Designing a nanobody against a CENP-V/GFA domain protein

A phenylalanine on a loop marks this site on a CENP-V/GFA domain-containing protein from Xylariales, along with several strands and a proline-rich tail. The sequence shown may be just one domain of the protein. Every structure and binding outcome here is computed, with no measurement behind it.

Target: MSTRTGSCLCGSIKVVIQGAPVSTNICHCTSCQKSTGAAFASLAAFKASEITYTESEPSILKTYDDTSSESGRLVKRKFCGRCGSPVGGSREGFEEFSIVPIGILEGDKSDLKPPVELFHKSKIDWIPTLEGSQLFETLPPTP

Starting nanobody: EVQLVESGGGVVQPGGSLRLSCVASRIDIKYYDIAWYRQTPGNQRDWLATIATDGIAVYADSVKGRFTVSRDNAKNTVYLQMNSLRPEDTALYYCRDLYYGYWGQGTLVTVSS

The predicted pose of the binder on its target:
């Protein structure tokens, strides 16, 4: 059984994750760019029941209810109220999973290499794609 | 319309086996992470297993070692092989894509003597 840990930049929020990631991806959408302040997000989904967040003081873990997603689904974005680090999130209809930006995780991340890049239409042009990844304009094709 | 259609459910004795199929239409299943869920009356659907596009599968503890998920992209199909079935496995079984959230209609598995 794998265990991994992580924290926000200031250390006020700690995360412990039991178990393997359910899926991983790179997302180039503009919401991910804004919420992370980075050129893209590198994300891993885990079973929500296997993630524990701890706070150094009450109410420091904040949630922003993001209604701006292209899918129309509510995205709850978790971040540290002290330092601003994004630390997790969930999507409406998929609450059994927590989505974690892998940059907050400690230790070896070789198992987190994503096979998929989403929202390629919004990729900043000078960012190369990951060799061998499947690229999608937004999400996988649907009619 | 996009459809996921489950089949292979039925009545089986404890200790028996069944293989469920999830056949997709109007999408190419090779691009999708697919999960299996089950539901008993009065309860929410429980996640059981996911198979990612790269073929890697993850299982809930309740079914690990007894259930195996696999994909056959040429047939546009994901399978759930269920072995060592128990009465508590009696449920309506669904497949679901994890990008758009399309659900199948479900296939009933009954484990009873």
């Amino acid at each position: 059984m794998s265990t991994r840990t992580g924290s926000c930049l200031c250390g006020s929020i700690k995360v412990v994750i039991q178990g393997a990631p359910v899926s991983t991806n790179i997302c180039h959408c503009t919401s991910c760019q804004k919420s992370t302040g980075a050129a893209f997000a590198s994300l891993a989904a885990f079973k929500a029941s296997e993630i524990t967040y701890t706070e150094s003081e009450p109410s420091i873990l904040k949630t922003y209810d993001d209604t701006s997603s292209e899918s129309g689904r509510l995205v709850k974005r978790k971040f540290c109220g002290r330092c601003g680090s994004p630390v997790g999130g969930s999507r409406e209809g998929f609450e059994e999973f927590s989505i974690v930006p892998i940059g907050i995780l400690e230790g070896d991340k070789s198992d987190l290499k994503p096979p998929v890049e989403l929202f390629h239409k919004s990729k900043i042009d000078w960012i190369p794609t990951l060799e061998g990844s499947q690229l999608f304009e937004t999400l996988p094709p649907t009619p | 319309e996009v459809q996921l259609v489950e089949s292979g459910g039925g009545v089986v004795q404890p200790g028996g086996s069944l293989r469920l199929s999830c056949v997709a239409s109007r999408i190419d299943i090779k691009y999708y992470d697919i999960a299996w869920y089950r539901q008993t009356p009065g309860n929410q659907r429980d996640w059981l297993a996911t198979i990612a596009t790269d073929g890697i599968a993850v299982y809930a503890d309740s079914v690990k070692g007894r259930f195996t998920v696999s994909r056959d992209n040429a047939k546009n199909t994901v399978y759930l092989q269920m072995n060592s079935l128990r009465p508590e496995d009696t449920a309506l079984y669904y497949c679901r894509d994890l990008y758009y959230g399309y659900w199948g209609q479900g296939t009933l598995v009954t484990v009873s003597s």

Numbering runs sequentially along each chain rather than following an antibody scheme. At the start, the binder's CDR3 lies against target Phe94 and reaches the tail around Pro140, which CDR1 also touches. Each swap changes the binder and is judged against the working design, the best so far.

1. Is Asp97Gly enhancing, neutral or detrimental to predicted affinity? Prediction: strongly detrimental. Asp97, in CDR3, only grazes target Phe94, yet with glycine the model cannot place the binder with confidence. So slight a contact does not explain this; glycine's flexibility may unsettle the loop. Asp97 stays.

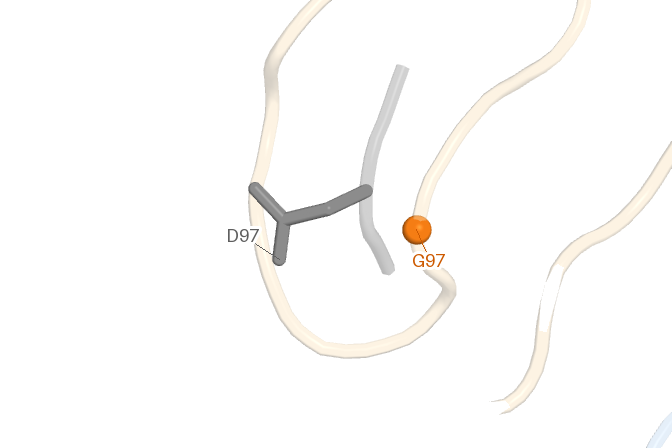
Asp97Gly, with no target residue near enough to draw; close-ups show old side chains in gray, new ones in orange and target residues in blue. Only one of the repeated predictions is pictured each time, with dashes for its possible hydrogen bonds; only those that persist from model to model count as bonds in the text.

2. True or false: Gly101Asp boosts predicted affinity. Prediction: false, it goes down. Gly101, in CDR3, just brushes target Arg73 and Phe94. Aspartate rests against Phe94, but binder Tyr100 loses its backbone hydrogen bond to Arg73. A side chain here may displace the neighbouring backbone, and the swap is dropped.

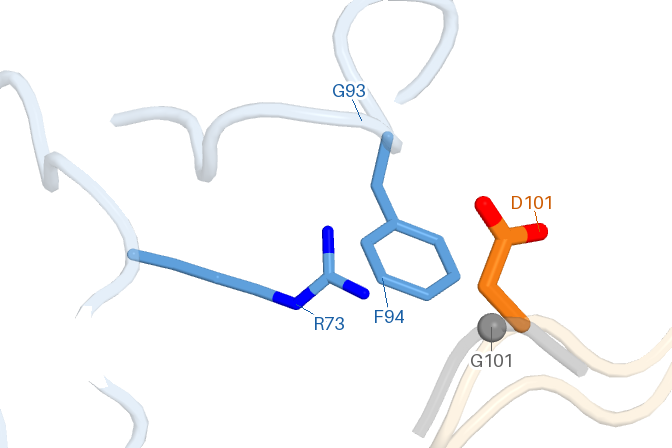
Gly101Asp with target Arg73, Gly93 and Phe94.

3. What happens to binding with Asp33Tyr, Thr50Val and Leu98Val together? Prediction: it weakens. In CDR1, Tyr33 lies against target Ser23, which aspartate hardly reached. In CDR2, Val50 touches target Val22 as threonine did. The shorter Val98 in CDR3 keeps its backbone bond to target Arg91 but loses Phe94 and Phe97, while binder Val2 and Tyr102 release the tail. Lost packing may be the cost, though no swap is isolated. None is kept.

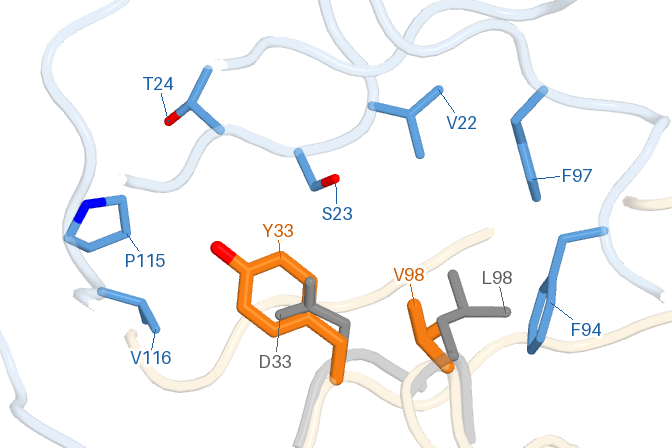
Leu98Val and Asp33Tyr with target Ser23, Phe94, Phe97 and nearby residues.

4. Would Val58Ser hurt the binder's modelled grip? Prediction: no, it would improve it. Val58, in CDR2, makes only glancing contact with target Pro21 and Val22, whereas serine hydrogen-bonds to the backbone of both. Binder Thr50 also trades packing on Val22 for a bond to its backbone. This stretch of target backbone seems to suit small hydroxyl groups. Ser58 joins the working design.

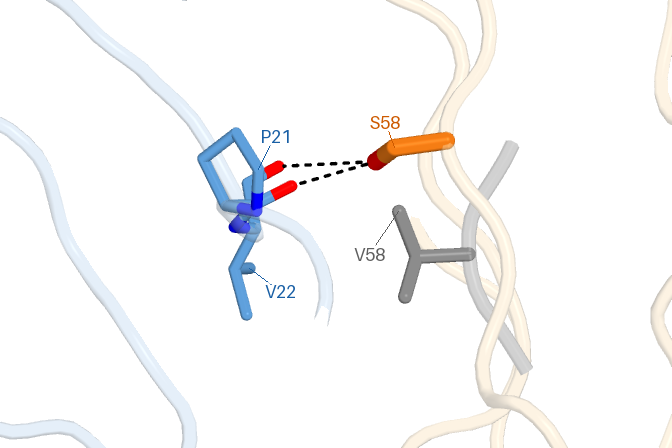
Val58Ser with target Pro21 and Val22.

5. Is Ala52Met harmful or helpful to the complex? Prediction: neither, roughly neutral. Ala52, in CDR2, scarcely reaches target Pro115, while the longer methionine lies against both Pro115 and Ser23. There is apparently room for it, but the added contact brings no clear computed gain. The working design is unchanged.

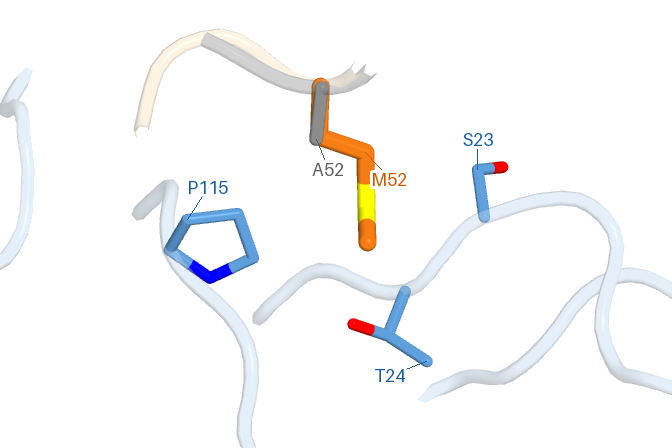
Ala52Met with target Ser23, Thr24 and Pro115.

6. How does Tyr99Asp rate: enhancing, neutral or detrimental? Prediction: strongly detrimental. Tyr99, in CDR3, sits against target Leu118 and Pro140. Aspartate retains Pro140 and the backbone bond to target Arg91 but loses Leu118, while binder Ile27 gains contact with Pro143. A short, charged group probably suits this nonpolar patch poorly. Tyr99 stays.

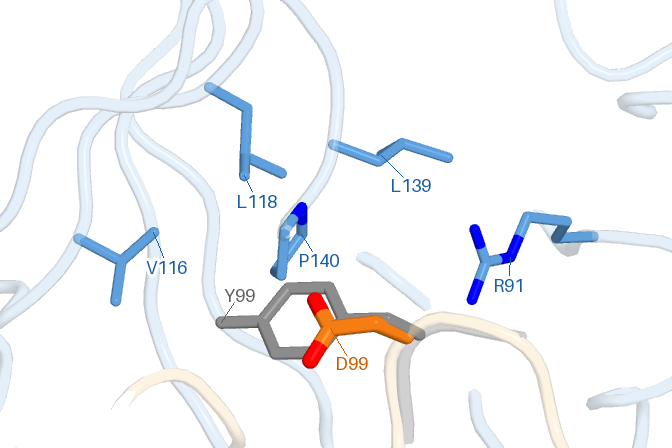
Tyr99Asp with target Arg91, Leu118 and Pro140.

7. True or false: combining Tyr31Leu, Tyr32Leu and Ala52Tyr raises predicted affinity. Prediction: false, it falls sharply. In CDR1, Leu31 keeps target Phe136 and Pro141 but loses Gln134. Leu32 cannot make tyrosine's hydrogen bond to the Pro141 backbone and only skims Pro140. Tyr52 adds packing on target Ser23 and Pro115, while binder Ser58 loses its bond to Val22. A looser hold on the tail is a plausible cause, but the swaps cannot be separated. All are dropped.

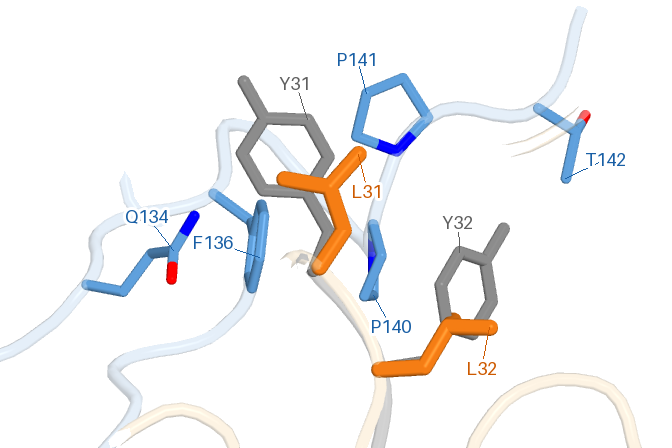
Tyr31Leu and Tyr32Leu with target Gln134, Phe136, Pro140 and Pro141.

8. What does Leu98Arg do to binding? Prediction: it becomes much weaker. Arginine keeps leucine's contacts with target Arg91 and Phe97 and adds a hydrogen bond to Ser23. However, binder Asp46 loses its salt bridge to target Lys47, Thr50 loses its bond to Val22, and binder Arg96 sits near the like-charged target Arg73. Fitting a long, charged side chain beside Phe97 may strain the interface. Leu98 stays.

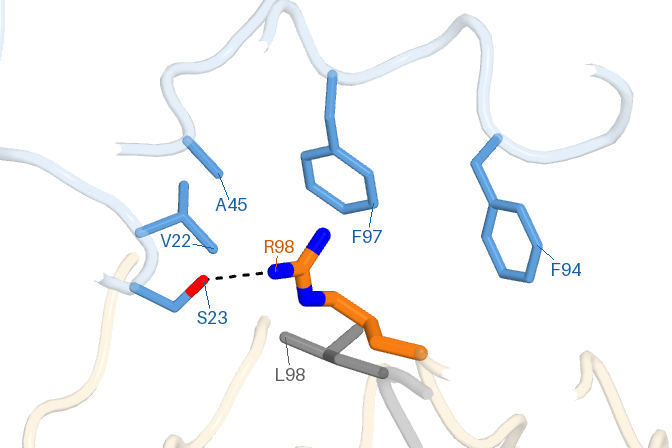
Leu98Arg with target Ser23, Phe94 and Phe97.

9. Would Gly101Val loosen the modelled grip? Prediction: yes, greatly. Valine presses on target Phe94, which glycine only brushes, but binder Tyr99 and Tyr100 lose their backbone bonds to target Arg91 and Arg73. Both a charged and a nonpolar side chain disrupt the Arg73 bond, suggesting that the loop needs glycine's small size or backbone freedom. Gly101 stays.

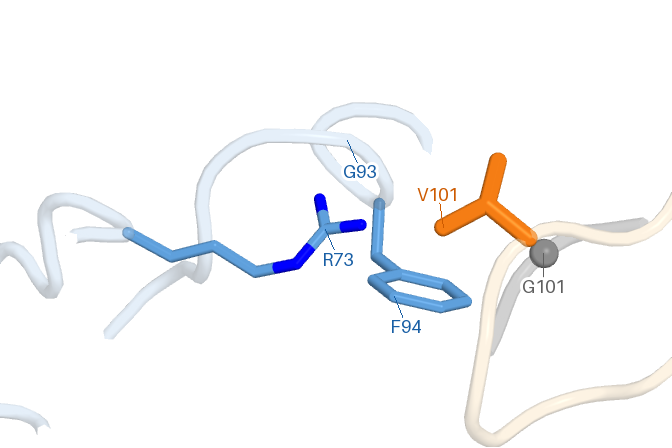
Gly101Val with target Arg73, Gly93 and Phe94.

10. Does Tyr32His help or harm the complex? Prediction: it does considerable harm. Histidine still rests on target Pro140, but tyrosine's hydrogen bond to the Pro141 backbone disappears, as does binder Val2's contact with Pro143. Leucine also lacks that bond, so the reach of tyrosine's hydroxyl probably matters. Tyr32 stays.

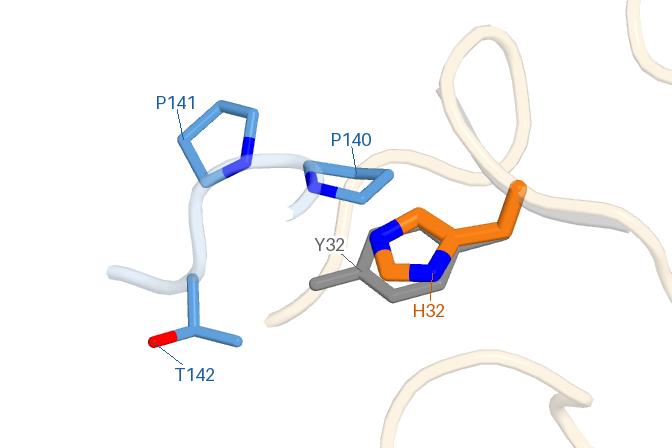
Tyr32His with target Pro140, Pro141 and Thr142.

11. Is Tyr31Trp enhancing, neutral or detrimental? Prediction: neutral. Tryptophan covers the same target residues as tyrosine: Gln134, Phe136 and Pro141. Either aromatic ring seems to serve, and the working design keeps Tyr31.

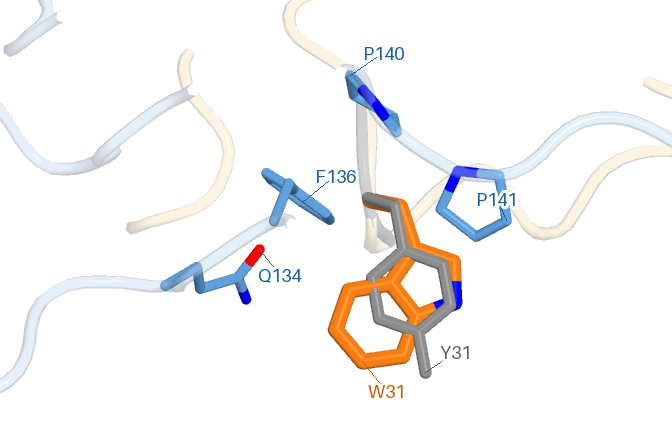
Tyr31Trp with target Gln134, Phe136, Pro140 and Pro141.

12. True or false: Asp33Tyr, Ala52Met and Asp54Asn together boost predicted affinity. Prediction: true, it goes up. Where aspartate hardly touched Ser23, Tyr33 lies against target Ser23, Asn25, Pro115 and Val116 and hydrogen-bonds to the Thr24 backbone. Met52 adds packing on Ser23 and Pro115, Asn54 in CDR2 retains aspartate's contact with Pro115, and binder Tyr99 gains a bond to Asn25. Tyr33's broad contact may contribute, but Met52 alone is neutral and Tyr33 also appears in the lower-ranked design 3, so the credit belongs to the set. All three enter the working design.

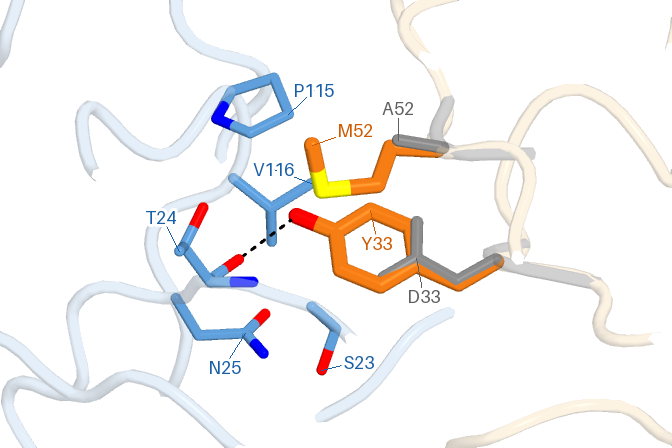
Asp33Tyr and Ala52Met with target Ser23, Thr24, Asn25, Pro115 and Val116.

13. What happens to binding if we go with Thr53Ser? Prediction: it is roughly unchanged. Serine keeps this CDR2 position's hydrogen bond to target Gln134 but loses threonine's packing on Val116 and Gln134. Binder Lys30 adds a backbone bond to Gln134, which may compensate. Thr53 stays.

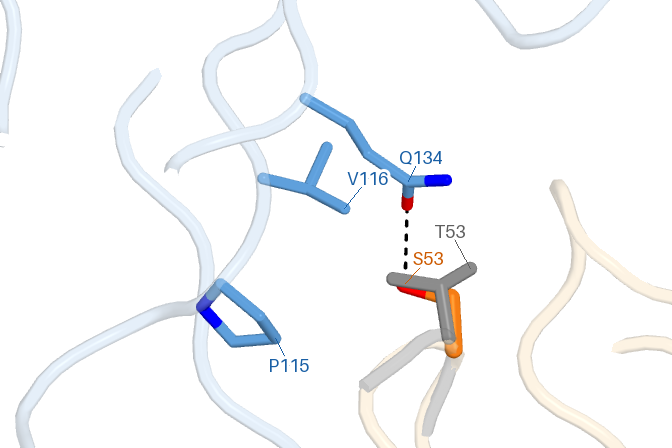
Thr53Ser with target Pro115, Val116 and Gln134.

14. Would Asn54Glu hurt the modelled grip? Prediction: no, it should hold steady. Glutamate gives up asparagine's contact with target Pro115 and finds no lasting partner. Binder Ile56 takes up Pro115 and Tyr37 meets target Phe97, perhaps offsetting bonds lost from Thr53 to Gln134 and from Ser58 to Val22. Asn54 stays.

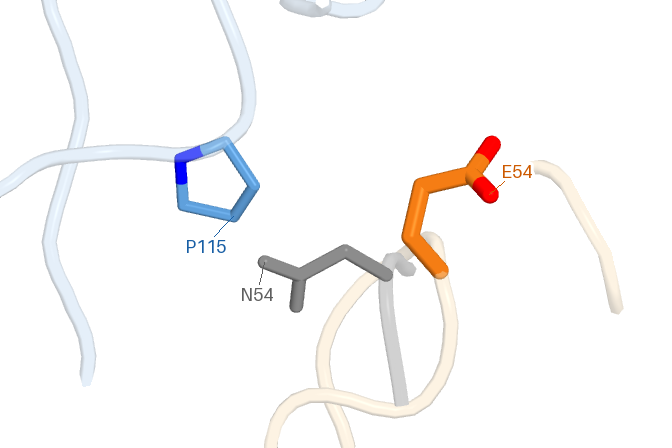
Asn54Glu with target Pro115.

15. Are Arg26Gly, Asn54Leu and Asp97Lys together harmful or helpful? Prediction: very harmful. Position 26, in CDR1, only grazes target Pro143 either way, and Leu54 touches Pro115 as asparagine did. Lys97 loses aspartate's faint contact with Phe94. Elsewhere, binder Tyr33 slips off target Asn25 and Ser58 loses its bond to Val22. These shifts hardly explain so large a fall. Design 1 casts suspicion on replacing Asp97, though this combination cannot confirm it. None is kept.

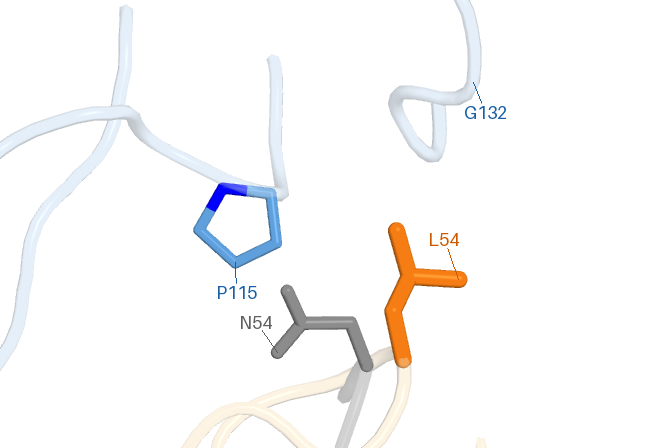
Asn54Leu with target Pro115 and Gly132.

The best overall is design 12, carrying Asp33Tyr, Ala52Met, Asp54Asn and Val58Ser. Its interface is modelled with confidence, and it is predicted to bind far better than the starting nanobody.

Final nanobody: EVQLVESGGGVVQPGGSLRLSCVASRIDIKYYYIAWYRQTPGNQRDWLATIMTNGIASYADSVKGRFTVSRDNAKNTVYLQMNSLRPEDTALYYCRDLYYGYWGQGTLVTVSS

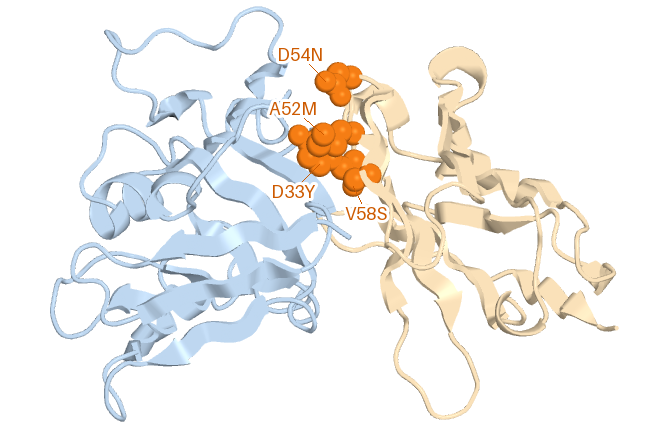
The whole final complex, with the target in pale blue, the binder in pale orange and side chains that differ from the start as orange spheres.

Against this target, the predictions favor aromatic rings along the tail: binder Tyr32 bonding to the Pro141 backbone, Tyr99 covering Leu118 and Pro140, and tyrosine or tryptophan at 31. They favor nonpolar Leu98 against target Phe97, a small hydroxyl at 58 for the Pro21 and Val22 backbone, and Tyr33, Met52 and Asn54 as a set around Ser23 and Pro115. Binder Arg96 and Tyr100 also anchor the modelled interface, at target Glu96 and Arg73, though neither is varied. Positions 53 and 54 tolerate some change.

The predictions argue against putting arginine at 98 or aspartate at 99, shortening Tyr32, adding a side chain at Gly101, or replacing Asp97, which seems to matter despite touching so little of the target.